# A nanobody against a Hymenobacter response regulator

The target, a response regulator transcription factor from Hymenobacter: MKILLVEDDEEKRQQLSHFAHHELGAVVTEARSRQSGVNALLREPFDLIILDMTMPTYDVTPTEDGGRPQAYAGRDILQQMDRHGITTKAIVVTQFDRFGQAEDEITLQVLDAQLEAAFPATYVGAVYYNVGYAGWREALRAVVQQLGFAGTE

The starting nanobody: QVQLQESGGGLVMTGGSLRLSCAVSGRFDRLAAAAWFRQAPGKEREFVSGMRMRDDSTYSADSVKDRFTISRDKTKNTVYLQMNSLKPEDTAVYYCAATRVRGMENYFKEEDFGYWGQGTQVTVSS

A model of the two together, with the target as the first chain:
Amino acid sequence: MKILLVEDDEEKRQQLSHFAHHELGAVVTEARSRQSGVNALLREPFDLIILDMTMPTYDVTPTEDGGRPQAYAGRDILQQMDRHGITTKAIVVTQFDRFGQAEDEITLQVLDAQLEAAFPATYVGAVYYNVGYAGWREALRAVVQQLGFAGTE
Amino acid sequence: QVQLQESGGGLVMTGGSLRLSCAVSGRFDRLAAAAWFRQAPGKEREFVSGMRMRDDSTYSADSVKDRFTISRDKTKNTVYLQMNSLKPEDTAVYYCAATRVRGMENYFKEEDFGYWGQGTQVTVSS
């Protein structure tokens, strides 16, 4: 199984990559921004993409700040997949349970429902990543087991 | 899309029983949790009972925990609320709620659920 992991936070990326490699038996390709994630998807096929929702547009380097983190960068990647006809299954793994500001703020649960409605072919669900509660490991395992790579027509 | 439709509400006498059903269309196997909420006239909507789909563990509000039982039937894609020993204060509109979001420690607040039914009226008369 070949996984693209799009995650800018080094610690979370290392935890997810280690889990995918050792517990899912996956070969993991990492991307650290919206743009590098899209570039990887256009370059080669994957069986699953694991997306953070909030990330910078470009990779952070010692000389570049990558731009401000975008609250809906993971949604932008889903939109790009739809535009390019990429049907790879995508799961969101995020540390945030709320998105947006003030009167426009929504919960992760509302965002999940919106993404499921907008991207039914690719978006499969969301997992809340809580550093203090390791429920995300069992959640990811359960989602991967449920995906089944049955042929699509 | 997950869609929820409640049924089984109605008029019942104090001390009676009623079973509510919540039919789930869409990917029932993708649900992480389901719950029942209720709203009495002039009051805020409150949690009644919920369950985790992974292991069928259940939680109930203290006011109902000995009288109400949440359950599901995987073959019928349906969530149930069995209500026993009904009291006039149980009179409310009952709502089915569900979420697909996994990894949460608990699922008992309104904000924990992204899918909602339209509600079914339960009236308990003296």
């Amino acid at each position: 199984m070949k996984i693209l992991l799009v995650e800018d936070d080094e610690e979370k990326r290392q935890q997810l990559s280690h889990f995918a490699h050792h517990e899912l038996g996956a070969v993991v390709t990492e991307a650290r921004s919206r743009q590098s994630g899209v570039n990887a998807l256009l370059r080669e096929p994957f069986d699953l993409i694991i997306l953070d929702m909030t990330m910078p547009t470009y990779d952070v380097t010692p000389t570049e700040d990558g731009g401000r983190p975008q609250a809906y960068a993971g949604r932008d990647i889903l939109q790009q997949m739809d535009r390019h006809g990429i049907t790879t299954k995508a799961i969101v793994v995020t540390q945030f349970d709320r998105f947006g500001q003030a009167e426009d703020e929504i919960t992760l649960q509302v965002l999940d429902a919106q993404l499921e409605a907008a991207f039914p072919a690719t978006y499969v669900g969301a997992v809340y990543y809580n550093v203090g509660y390791a429920g995300w490991r069992e959640a990811l395992r359960a989602v991967v087991q449920q995906l089944g790579f049955a042929g699509t027509e | 899309q997950v869609q929820l439709q409640e049924s089984g509400g109605g008029l019942v006498m104090t001390g009676g029983s009623l079973r509510l059903s919540c039919a789930v269309s869409g990917r029932f196997d993708r649900l992480a949790a389901a719950a029942w909420f209720r709203q009495a006239p002039g009051k805020e909507r409150e949690f009644v009972s919920g369950m985790r789909m992974r292991d069928d563990s259940t939680y109930s509000a203290d006011s109902v925990k000995d009288r109400f039982t949440i359950s599901r039937d995987k073959t019928k894609n349906t969530v149930y609320l069995q209500m026993n020993s009904l009291k006039p204060e149980d009179t409310a509109v009952y709502y089915c709620a569900a979420t697909r979001v996994r990894g949460m420690e608990n699922y008992f607040k309104e904000e924990d659920f992204g899918y909602w039914g339209q509600g079914t009226q339960v009236t308990v008369s003296s």

The site comprised target strand A126–Y128, the helices bearing L108–A117 and G135–L147, and adjoining loops. The binder's CDR3 made most of the contacts, with CDR1 near target V124 and Q146 and CDR2 near E138. Numbering is sequential along each chain, not an antibody scheme.

All structures and binding outcomes here were computed, not measured. Each candidate was compared with the parent sequence, the best design up to that point.

## The flanking helices and central strand

With R54H in CDR2 and G114Q in CDR3, the first candidate was predicted to outperform the starting design. Binder R54 had rested against target E138, and histidine added a hydrogen bond to that contact. G114 had only grazed target Q109 and A113, whereas glutamine lay against Q109 and hydrogen-bonded to its backbone and to target D112. Binder R100 and Y115 lost some packing, but the new bonds plausibly outweighed it. Both substitutions were carried forward, their separate contributions unknown.

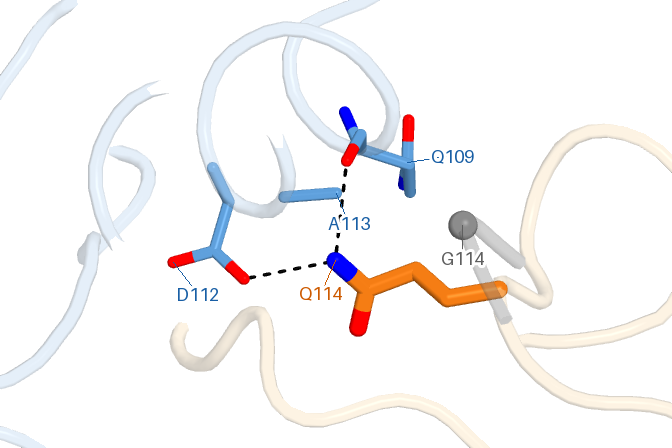
G114Q near target Q109, D112 and A113, with the old side chain gray, the new one orange and target residues blue. Only one of the repeated predictions is pictured each time, with dashes for its possible hydrogen bonds; only those that persist from model to model count as bonds in the text.

As for D29S in CDR1 with M104L in CDR3, predicted binding ended up far worse. Binder D29 had lightly touched target Q146, and M104 had leaned on Y128. The variant could not be placed reliably, so its contacts could not identify the culprit.

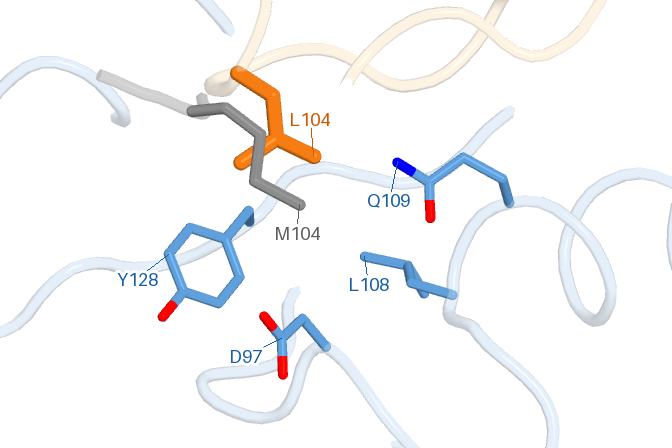
M104L with target D97, L108, Q109 and Y128.

The complex with the R102Y and G103F variant was predicted to be much less tight than the parent's, and its geometry was uncertain. Binder R102 had made backbone-to-backbone hydrogen bonds with target A126 and Y128, while G103 lay close to V127, Y128, G135 and W136. Two aromatic rings may have crowded this close approach to the strand.

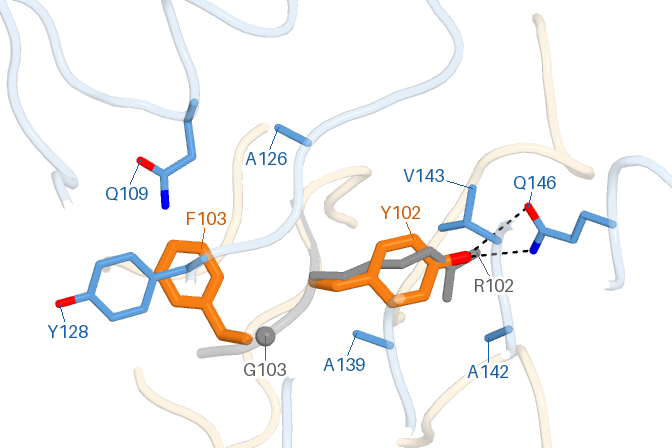
R102Y and G103F with target A126, Y128, A139 and nearby residues.

Carrying D29W and G103D, the next candidate was expected to bind far less readily, with no dependable binding mode. Tryptophan added bulk near target Q146, and aspartate put a charge where the binder's glycine had fitted against the strand. Either could have been responsible.

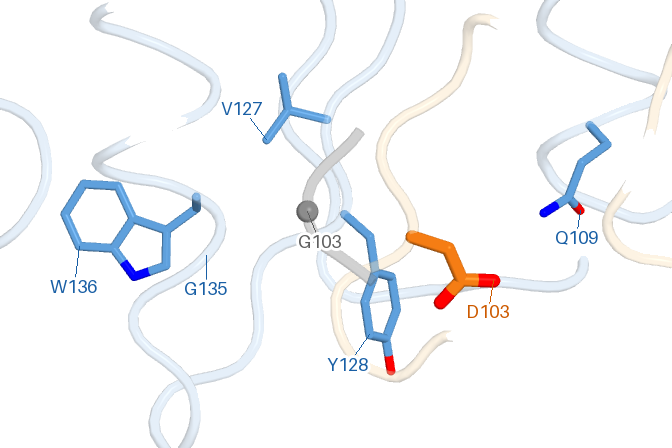
G103D, laid onto the earlier design's pose, with target Q109, V127, Y128, G135 and W136.

The single CDR3 substitution V101L was strongly unfavorable for predicted binding. Leucine touched the same target residues as valine: L108, Q109 and D112. Binder E111 lost its salt bridge to target R98 and gained a backbone hydrogen bond to Q109. The longer side chain may have shifted the loop, though these contacts hardly explain so large a loss.

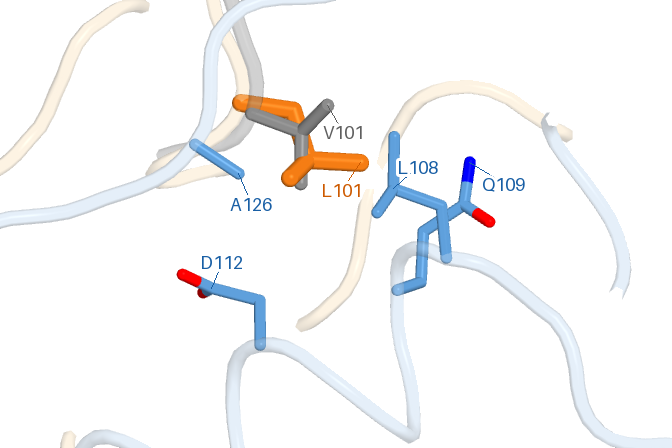
V101L with target L108, Q109, D112 and A126.

## The rim of the site

With E105R and D112S in CDR3, the binder was predicted to underperform the parent sequence. Arginine kept glutamate's contact with target Y133 and added a hydrogen bond to the G132 backbone, while serine, like aspartate, only brushed Q109. Binder R30 and R100 gained packing, but the E111 bridge to target R98 disappeared. Additional contacts did not guarantee a better prediction.

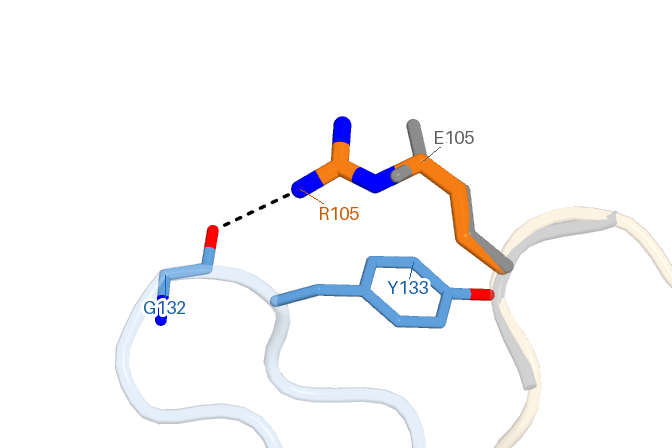
E105R with target G132 and Y133.

As for R30H in CDR1 with E111D in CDR3, modelled binding ended up about as before. Binder R30 had only skimmed target V124 and Q146, and histidine made no persistent contact. The shorter aspartate still reached target R98. Trading a marginal contact while preserving a charge pair apparently cost little, and the parent sequence was retained.

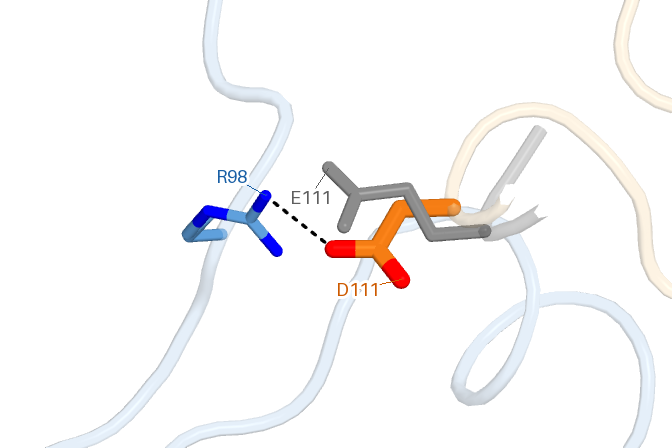
E111D with target R98.

The complex with the D29Q and H54K variant was computed to be far weaker, and no trustworthy arrangement emerged. Glutamine removed the binder's negative charge near target Q146, and lysine replaced the ring that had hydrogen-bonded to E138. Lysine might seem a natural partner for glutamate, but that potential pairing did not rescue this candidate.

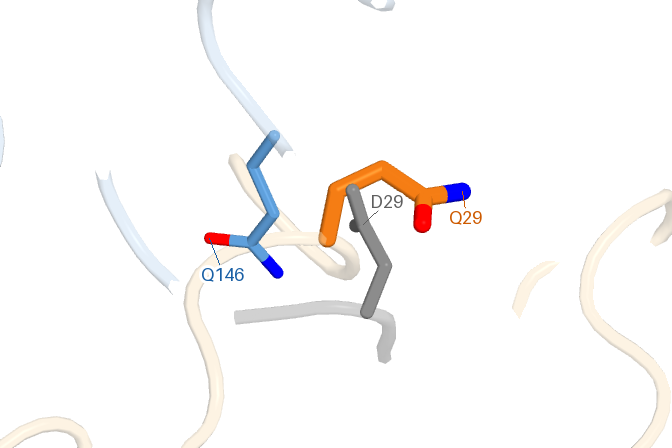
D29Q with target Q146.

Given M104L and D112N, the binder was predicted to engage the target more readily. Leucine kept methionine's hydrophobic contact with target Y128, and asparagine, like aspartate, just reached Q109. Binder R100 regained packing against target D112, and R30 settled onto V124, albeit near the like-charged K89. Both substitutions were carried forward.

The binder's E111 bridge to target R98 was lost here too, so it was evidently dispensable. And since L104 was tolerated, D29S became the likelier cause of the earlier loss with that pair.

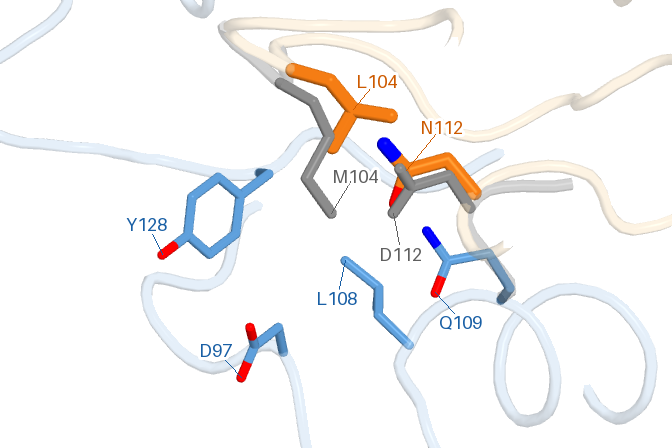
M104L and D112N with target D97, L108, Q109 and Y128.

## Acidic patches and the CDR3 loop

The pair H54N and R100L was very unfavorable for predicted binding and left the binder's position unresolved. Binder R100 had lain against target D112 and E116, forming a salt bridge with D112 that leucine cannot make. Asparagine may also have served target E138 less well than histidine, so two acidic contacts were at stake together.

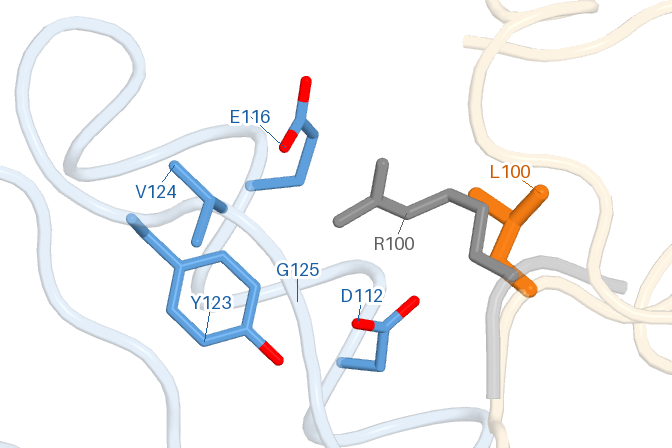
R100L with target D112, E116, Y123, V124 and G125.

With G103R and Y115F, the candidate was predicted to fall far short of the parent sequence, without a convincing fit. Phenylalanine merely removed a hydroxyl from a binder residue that scarcely touched target A113. Arginine brought a long side chain into the confined space beside Y128 and W136, making it the stronger suspect.

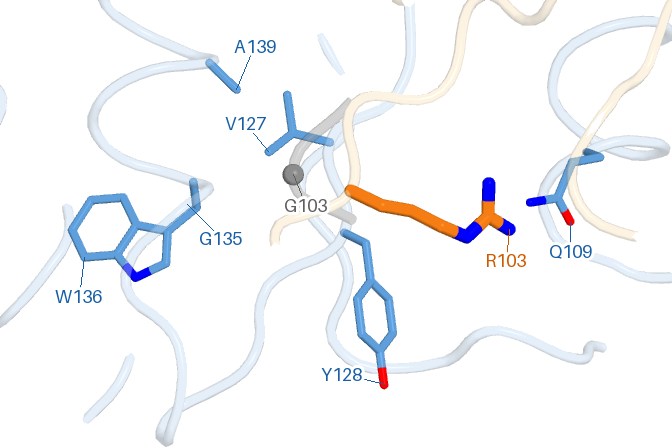
G103R, laid onto the earlier design's pose, with target V127, Y128, W136 and nearby residues.

As for G103K alone, predicted binding ended up far worse, again with no reliable placement. This isolated the position. Aromatic, acidic and basic replacements had all accompanied large losses, suggesting that the binder needed glycine's small size or backbone flexibility to lie against target V127–Y128 and G135–W136.

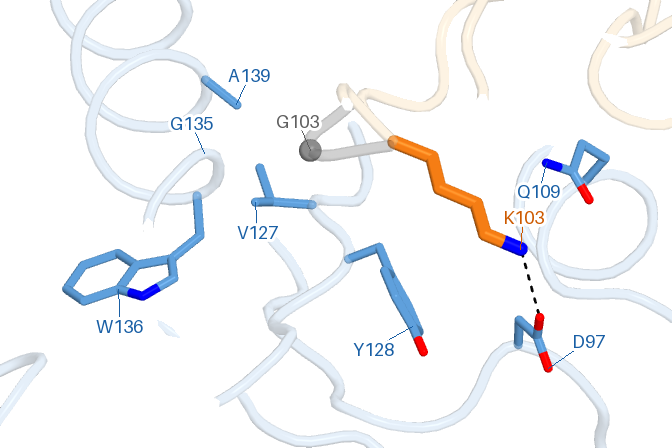
G103K with target V127, Y128, G135, W136 and nearby residues.

The complex with the F113L variant was predicted to be tighter than the parent's. Neither residue at this binder position touched the target consistently, so the contacts do not explain the gain. An effect on how CDR3 sat against its own framework is one possibility. The substitution was carried forward.

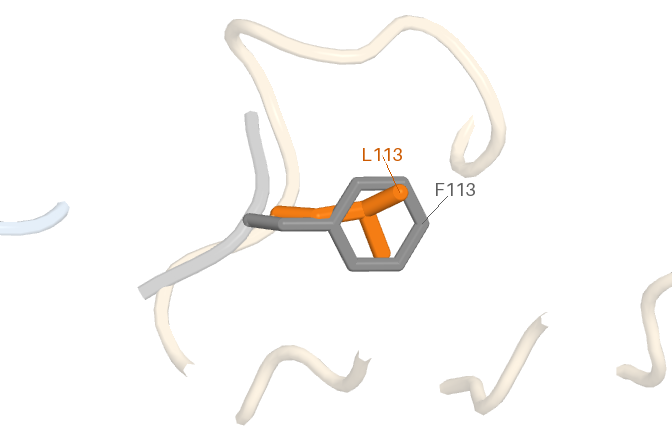
F113L, with no target residue close enough to be drawn.

Bearing E105A and Y115R, the binder was expected to bind much less readily, and its orientation was uncertain. Alanine removed most of the side chain that had met target Y133. Arginine replaced a ring that only grazed target D112 and A113 but may have supported the loop. The two effects could not be separated.

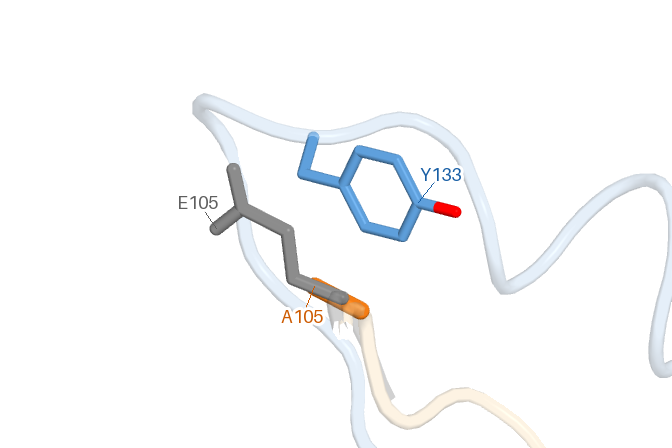
E105A, laid onto the earlier design's pose, with target Y133.

The combination of R30Q and R100Y was strongly unfavorable for predicted binding and gave no well-defined complex. Glutamine removed the binder's positive charge near target K89 and changed the side chain resting on V124. Tyrosine could not reproduce the R100 salt bridge to target D112. Since position 30 had earlier tolerated histidine, losing R100 was the likelier cause.

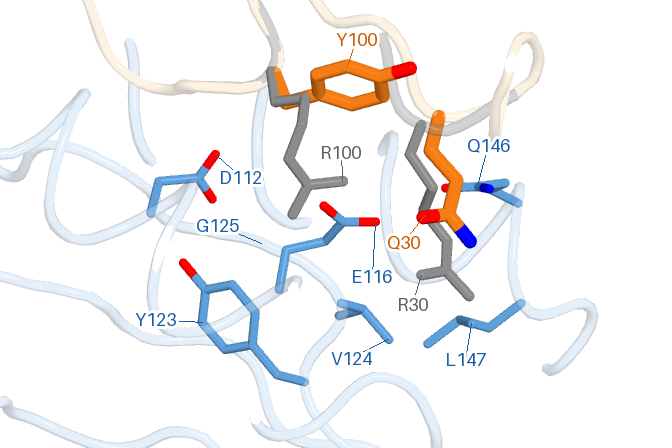
R100Y and R30Q, laid onto the earlier design's pose, with target D112, E116, V124, Q146 and nearby residues.

## The interface as a whole

The best design combined R54H, M104L, D112N, F113L and G114Q. It was predicted to bind far better than the starting nanobody, with a confidently modelled interface.

Its sequence: QVQLQESGGGLVMTGGSLRLSCAVSGRFDRLAAAAWFRQAPGKEREFVSGMRMHDDSTYSADSVKDRFTISRDKTKNTVYLQMNSLKPEDTAVYYCAATRVRGLENYFKEENLQYWGQGTQVTVSS

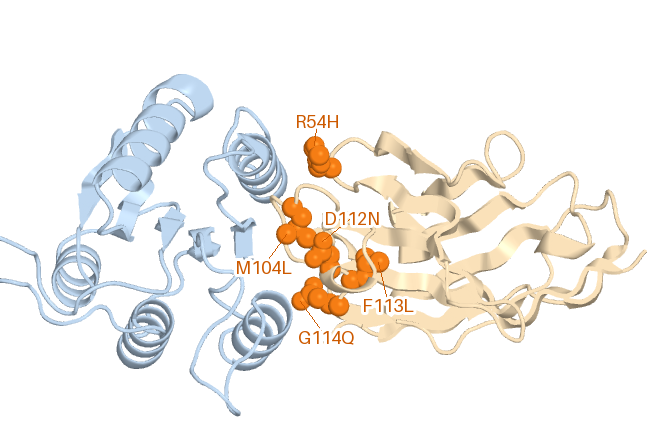
The final complex, with the target pale blue, the binder pale orange and side chains differing from the start as orange spheres.

The predictions favor a CDR3 fitted closely to the target's strand. Binder R102 supplies backbone hydrogen bonds to target A126 and Y128 and contacts A139 and V143. Beside it, the best-supported preferences, each tested alone, are glycine at 103 and valine over leucine at 101, against target L108, Q109 and D112. Binder L104 offers a hydrophobic surface to target Y128, and E105 rests on Y133.

Around this core, the predictions favor complementary polar groups, although the evidence comes from paired substitutions. Target D112 takes a salt bridge from binder R100 and a hydrogen bond from Q114, which also engages Q109. Target E138 pairs with binder H54 and R52, and target Q146 hydrogen-bonds with binder D29, whose replacement always accompanied a large loss. Away from the contacts, leucine is favored over phenylalanine at binder 113.

The changes to avoid, on these predictions, are adding a side chain at binder 103, lengthening 101, and removing the charge at 100 or, less certainly, at 29. Binder 30 and the salt bridge to target R98 appear more forgiving.